Side-chain preferences of a minibinder against a Chryseobacterium DUF4890 protein

A glutamate with a charged tip and a nonpolar stem lies amid a largely helical surface of the DUF4890 domain-containing protein from Chryseobacterium sp. CH21. That surface is the target of a 90-residue minibinder. Every structure and outcome described here is computed, and none rests on a binding measurement.

Target sequence: MSCSGDKKKGIDYNKFKTEVKLTAEQEKSFNEITAKYQQLQEQNFQAAKAQGGNMDRVALGIKNEELRAQQSIEMATVLDAPQMEKFNKFIDEIPEKDRDMTMHC

Starting binder: SKEEEKQAYKKFLQNLLIALKLIKKSLKKKKKRFLNDSDLDGDDGDDDDDDDDDDERRRRRKRYVKLLEEAIDNIEQQIENVEEELKALS

Predicted structure:
Amino acid sequence: MSCSGDKKKGIDYNKFKTEVKLTAEQEKSFNEITAKYQQLQEQNFQAAKAQGGNMDRVALGIKNEELRAQQSIEMATVLDAPQMEKFNKFIDEIPEKDRDMTMHC
Amino acid sequence: SKEEEKQAYKKFLQNLLIALKLIKKSLKKKKKRFLNDSDLDGDDGDDDDDDDDDDERRRRRKRYVKLLEEAIDNIEQQIENVEEELKALS
Repeated sequence: MSCSGDKKKGIDYNKFKTEVKLTAEQEKSFNEITAKYQQLQEQNFQAAKAQGGNMDRVALGIKNEELRAQQSIEMATVLDAPQMEKFNKFIDEIPEKDRDMTMHC
Repeated sequence: SKEEEKQAYKKFLQNLLIALKLIKKSLKKKKKRFLNDSDLDGDDGDDDDDDDDDDERRRRRKRYVKLLEEAIDNIEQQIENVEEELKALS
């Protein structure tokens, strides 16, 4: 089984995990953290969508940048310094519109 | 041991500091784009002939710059807190 039946918007971290070797324990924690923040990002998107009319995408983007800061704080408890630098670079290089990627398969 | 725990905590703080500085750089880059984007507000009001939309664009730009400044200030405070904690551990 290459992916779940439920599709969720979010960043595809498989490319990062291919480039950076994580221990089994690091990968478990990484997956828990990324899933948490993808859910929070989805909640921000749904809240913005529910207000109706024109979605304020700039305000949404700023809120999601704050979530990335919180995510990086949690990732620092799991990743070593070189891994953390690569993680932050990986996120920073993704265009904002592509951060709502479909589930990978 | 307590010395091993202290060194692990220092490494954690050093990793956190790196992450916070990269995020601050990203936020400053976004703020700079809003300040320098002529499509948003490069004009000093030279287009006053069509200008009710221009006033709304200026107000939105100011609001977004303010939101970015608040996010940057929050990150800077976190950086300062981490730097103080690292200094106390040295």

The glutamate is target Glu65. The binder's first helix runs past it, reaching from target Ala81 and Ile73 to Val58, while its third helix meets target Asp56, Val58, Ile62 and Glu66. Each mutant alters one binder residue and is compared with the reference, the best design so far, initially the starting binder.

The mutant p.Leu27Lys is inferior by the score. Leu27, in the first helix, packs against target Glu65, whereas the lysine variant yields no reliable complex. An opposite charge does not appear to replace leucine's nonpolar packing.

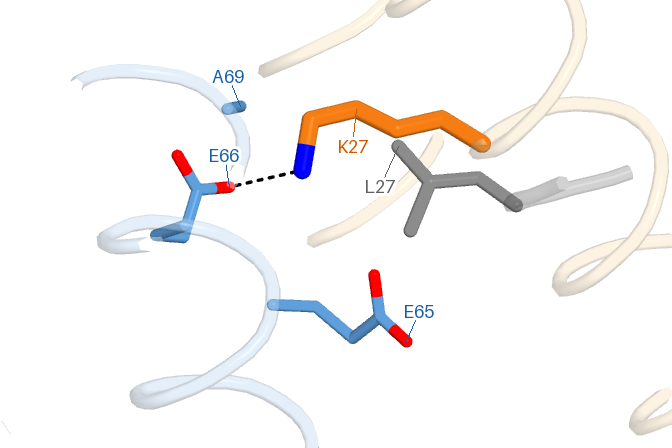
The p.Leu27Lys site beside target Glu65, Glu66 and Ala69, with the old side chain gray, the new one orange and target residues blue. Throughout, dashed lines are the polar contacts of just the one model drawn; only those that persist from model to model count as bonds in the text.

With p.Leu20Ala, the score is inferior. This first-helix leucine rests on target Ile73, and with alanine the binder cannot be placed confidently. A methyl group is probably too short to preserve the hydrophobic contact.

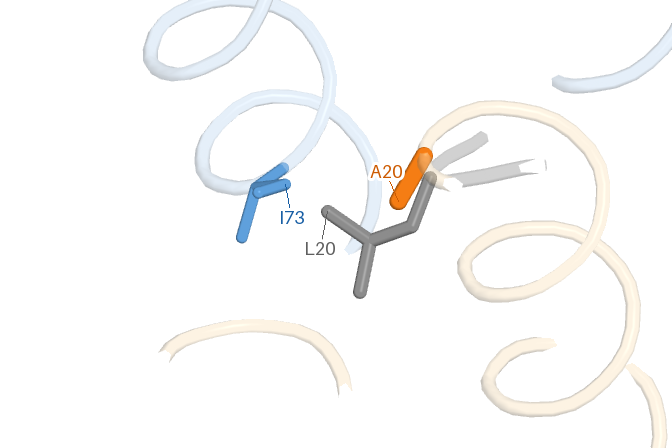
The p.Leu20Ala site opposite target Ile73.

The mutation p.Leu27Glu gives an inferior score. Leucine's contact with target Glu65 gives way to an uncertain pose. Repulsion may contribute, but since both charges fare poorly, loss of hydrophobic character is the likelier shared cause.

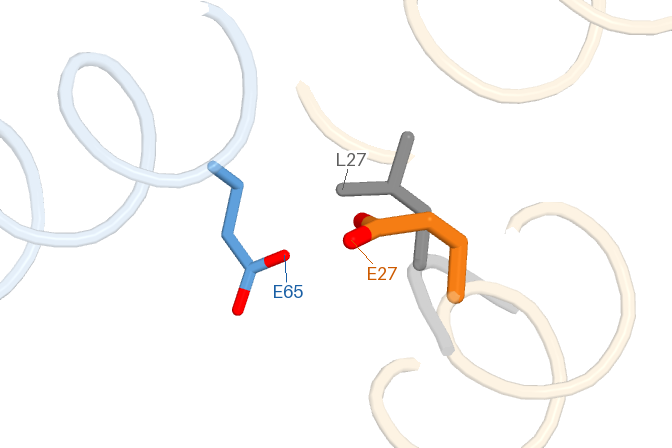
The p.Leu27Glu variant laid onto the reference pose, with target Glu65.

Next, p.Ala19Met proves inferior to the reference. Ala19, in the first helix, only grazes target Ser72, Met84 and Asn88. Methionine leaves no dependable pose, suggesting little room for a long side chain.

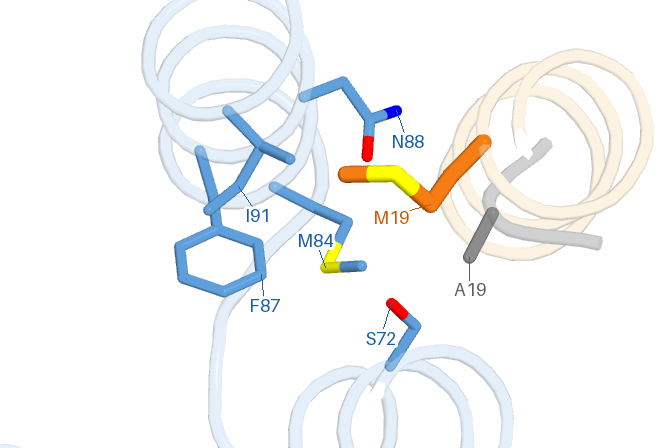
The p.Ala19Met site among target Ser72, Met84, Phe87, Asn88 and Ile91.

The score for p.Ile23Tyr is inferior. Ile23 sits one turn further along, against target Ala69, and the tyrosine variant has no well-defined placement. Its ring may hold the helices too far apart.

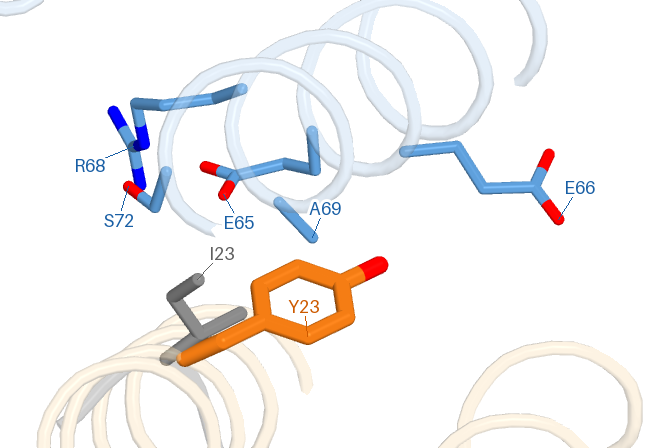
The p.Ile23Tyr site with target Glu65, Glu66, Arg68, Ala69 and Ser72.

Reversing a first-helix charge with p.Lys30Glu is inferior by the score. Lys30 packs on target Glu65 and forms a salt bridge with Glu96. The mutant lacks a trustworthy pose, plausibly because those two acids repel a third.

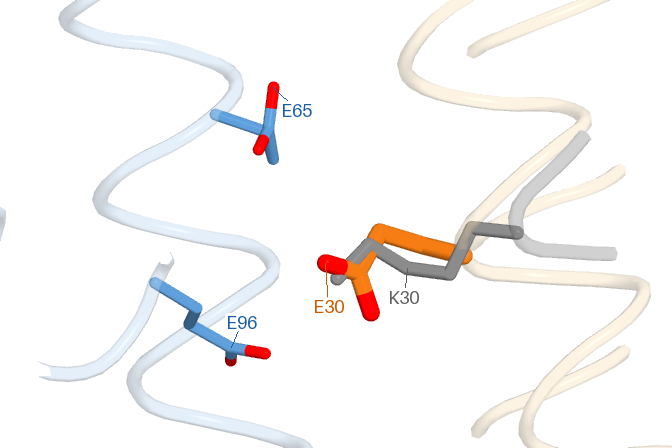
The p.Lys30Glu site with target Glu65 and Glu96.

The mutant p.Asn15Ser scores about level with the reference. Asn15, in the first helix, packs on target Ala81. Serine keeps that contact, hydrogen-bonds to the same residue's backbone and touches Met84, while binder Ile75 gains target Ala69. These additions bring no clear benefit, and asparagine stays.

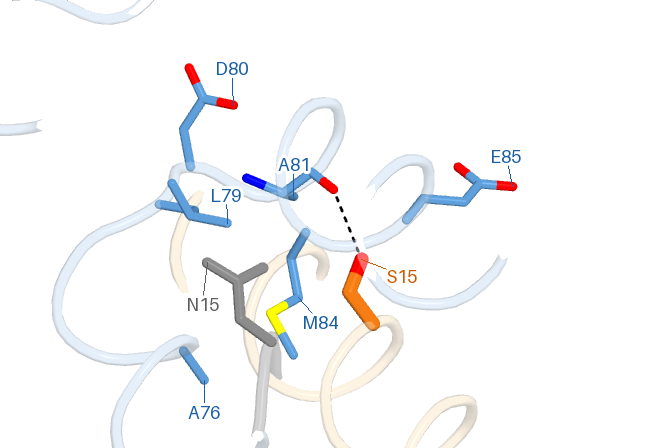
The p.Asn15Ser site with target Ala76, Leu79, Asp80, Ala81, Met84 and Glu85.

With p.Leu22Tyr, the score is essentially unchanged. Both side chains pack against target Asn88 from the first helix, and tyrosine adds a hydrogen bond to Asp92. The ring seems tolerated, but it is not carried forward.

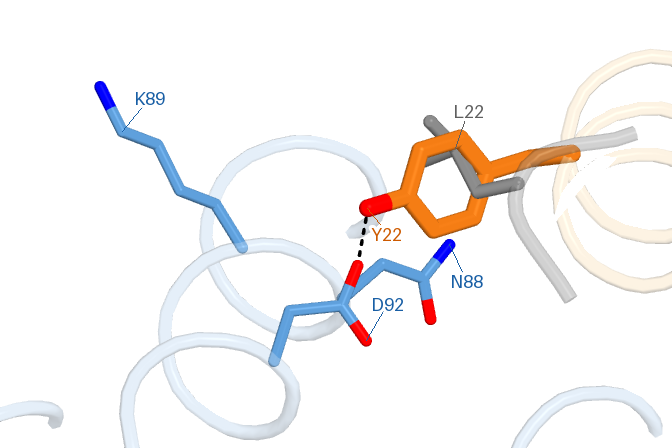
The p.Leu22Tyr site with target Asn88, Lys89 and Asp92.

The mutation p.Ala71Met is far superior by the score and enters the reference. In the third helix, alanine reaches only target Glu66, whereas methionine covers Ile62, Glu65 and Glu66, presumably filling space along the glutamate stems. The pose shifts, bringing binder Leu22, Ile23 and Arg63 against target Glu85, Ile73 and Val58, respectively. Binder Asn15, Leu27 and Phe34 lose their contacts with target Ala81, Glu65 and Val58, so the gain may reflect the whole rearrangement.

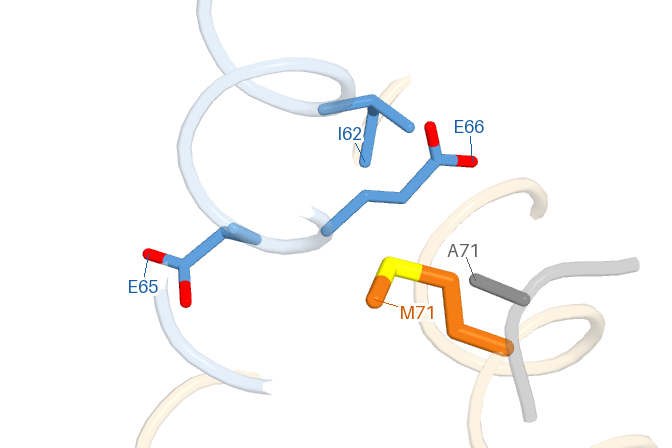
The p.Ala71Met site with target Ile62, Glu65 and Glu66.

Against this reference, p.Ser26Arg is markedly inferior. The first-helix serine's hydrogen bond to target Asp92 becomes a salt bridge, but the binder moves. Although binder Asn15 and Phe34 gain contacts, Lys30 loses its salt bridge to target Glu65, and Arg63 leaves target Asp56 and Val58. Accommodating the long arginine apparently costs more than its charge returns.

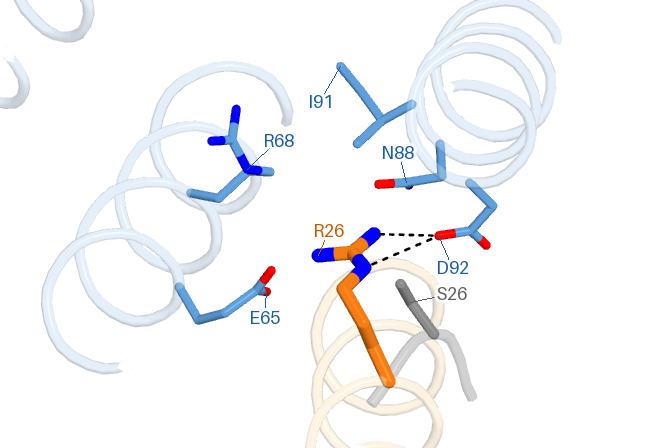
The p.Ser26Arg site with target Glu65, Arg68, Asn88, Ile91 and Asp92.

The mutant p.Leu22Gln has a greatly inferior score. Leucine now packs on target Met84, Glu85 and Asn88, while glutamine retains only Asn88, adding a hydrogen bond to it. That bond seems poor compensation for the lost packing.

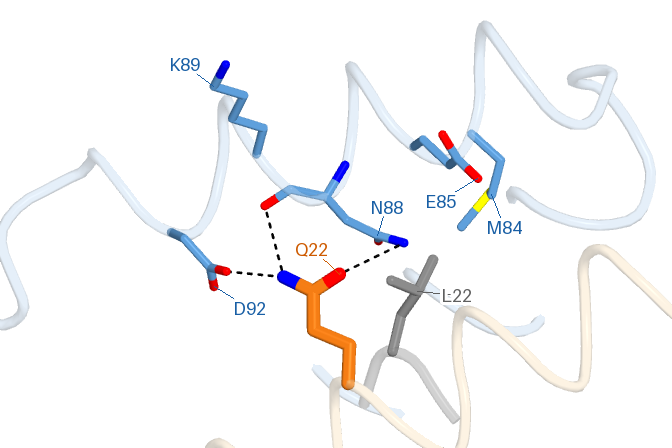
The p.Leu22Gln site with target Met84, Glu85, Asn88, Lys89 and Asp92.

Repeated in the Met71 background, p.Lys30Glu is far inferior by the score. Here lysine forms salt bridges with both target Glu65 and Glu96, despite the nearby positive Arg99. Glutamate again leaves the pose unresolved, consistent with repulsion by the acidic pair.

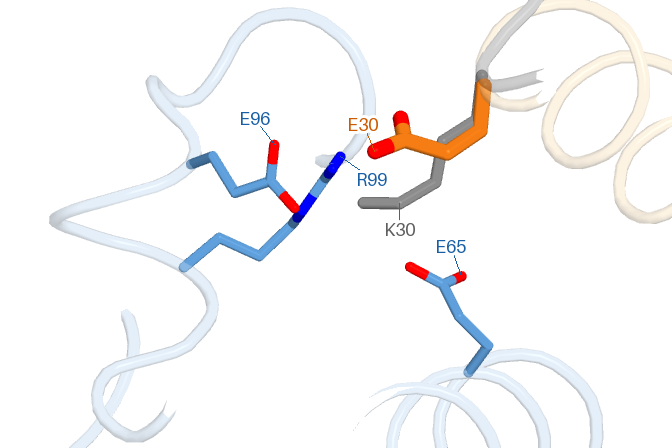
The p.Lys30Glu variant laid onto the reference pose, with target Glu65, Glu96 and Arg99.

For p.Ala19Gly, the score is inferior by a wide margin. Alanine brushes target Ser72, Ile73, Ala76 and Met84, and glycine only Met84 and Asn88. Binder Lys30 also loses its salt bridge to target Glu65, and Arg63 its packing on target Val58. Glycine may loosen the helix and leave a gap. Taken with the methionine result, this suggests a space sized for a methyl group.

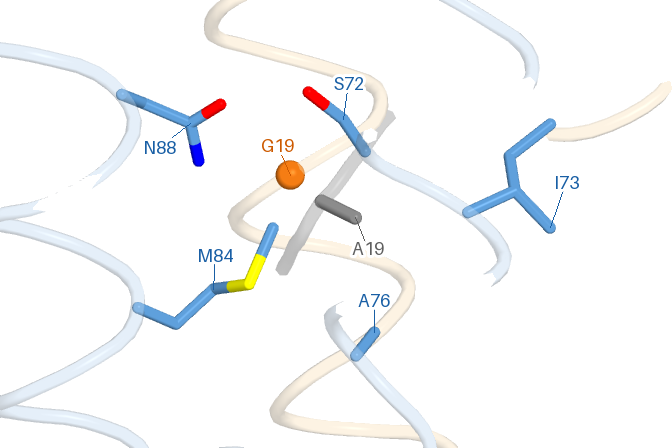
The p.Ala19Gly site with target Ser72, Ile73, Ala76, Met84 and Asn88.

The mutation p.Arg63Lys is strongly inferior by the score. Both residues pair with target Asp56 from the third helix, but only arginine packs on Val58. As the pose shifts, binder Phe12 gains target Ala76 and Ile23 loses target Ile73. Charge alone seems insufficient, though these contacts hardly explain so large a drop.

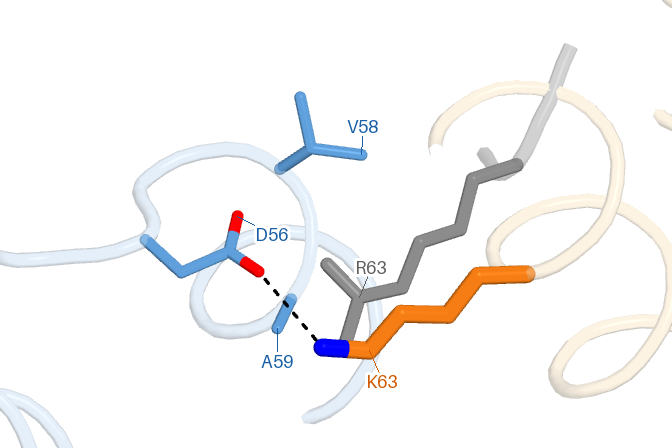
The p.Arg63Lys site with target Asp56, Val58 and Ala59.

With p.Met71Thr, the design is far inferior. Methionine's packing across target Ile62, Glu65 and Glu66 is replaced by an unreliable pose. Threonine, like alanine, probably lacks the reach, and its branched side chain also suits helices poorly.

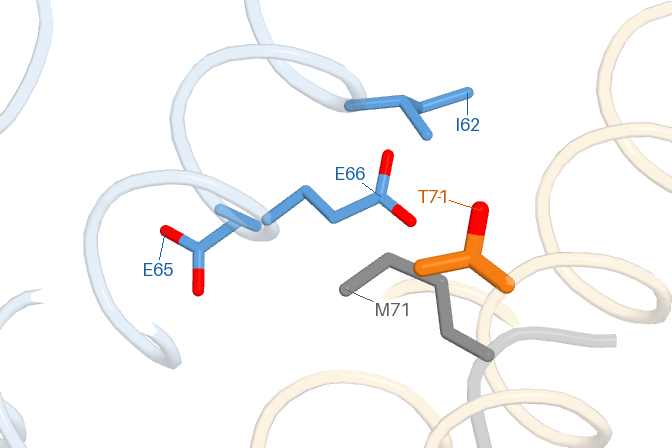
The p.Met71Thr site with target Ile62, Glu65 and Glu66.

The mutant p.Leu22His is superior by the score and becomes the reference. Histidine gives up leucine's contacts with target Met84 and Glu85, but packs on Asn88 and Asp92 and hydrogen-bonds to both, including the Asn88 backbone. The pose shifts, with binder Phe12 gaining target Ala76 and Asn15 engaging target Leu79 and Asp80. Binder Ser26, Lys30 and Arg63 lose polar links to target Asp92, Glu65 and Asp56, respectively. Histidine may benefit from combining packing with several bonds, since glutamine misses Asp92 and tyrosine, in the earlier background, bonds to Asp92 alone.

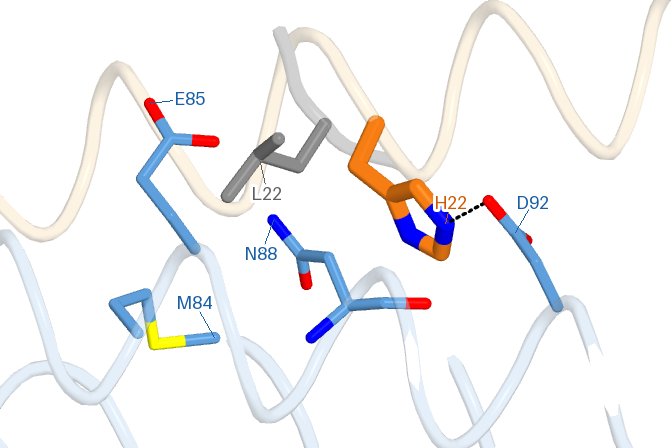
The p.Leu22His site with target Met84, Glu85, Asn88 and Asp92.

The score for p.Lys30Met is comparable to that of the reference, so lysine remains. Methionine forfeits the salt bridge to target Glu96, keeps the packing on Glu65 and adds Ile62. Binder Leu67 and Met71 also gain target Ile62, while Met71 leaves Glu65. Nonpolar contact apparently offsets the lost charge pair.

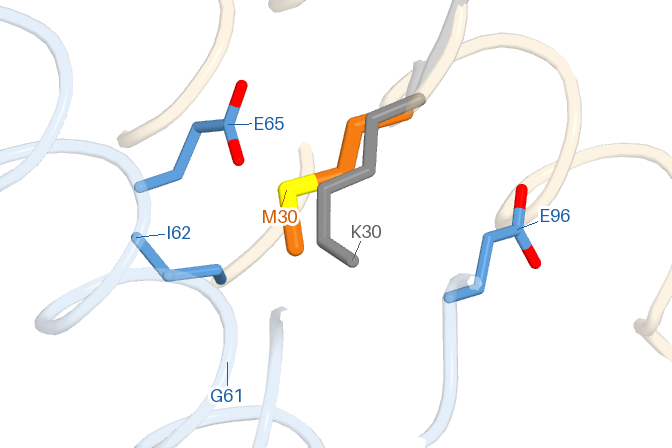
The p.Lys30Met site with target Gly61, Ile62, Glu65 and Glu96.

The best design overall carries p.Ala71Met and p.Leu22His. It is far superior to the starting binder by the score, and its interface is predicted with confidence.

Final binder: SKEEEKQAYKKFLQNLLIALKHIKKSLKKKKKRFLNDSDLDGDDGDDDDDDDDDDERRRRRKRYVKLLEEMIDNIEQQIENVEEELKALS

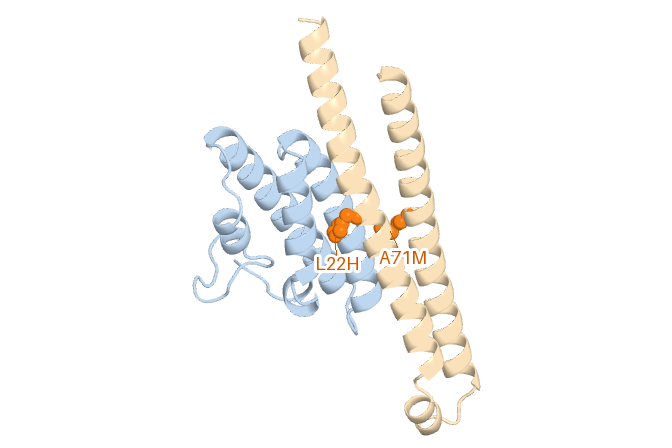
The whole final complex, with the target pale blue, the binder pale orange and side chains that differ from the start as orange spheres.

For this target, the predictions favor a nonpolar first-helix face, with binder Leu20 and Ile23 against target Ile73 and Ala69, and alanine at binder position 19 beside target Ser72 and Met84. They favor a long, flexible methionine at binder position 71 over target Glu65 and Glu66, and a compact polar ring, histidine, at position 22 against target Asn88 and Asp92. Binder position 30 accepts lysine or methionine. Binder Phe12, Leu16, Phe34, Tyr64 and Leu68 provide further modelled packing, although their preferences are untested.

The predictions disfavor glutamate at binder position 30, either charge at 27, shortening at 20, threonine at 71, glutamine at 22, glycine at 19 and lysine in place of Arg63. They also disfavor the bulkier residues tried at 19, 23 and 26. On this acid-rich surface, an added salt bridge or hydrogen bond appears to be no assurance of stronger predicted binding unless the side chain also fits.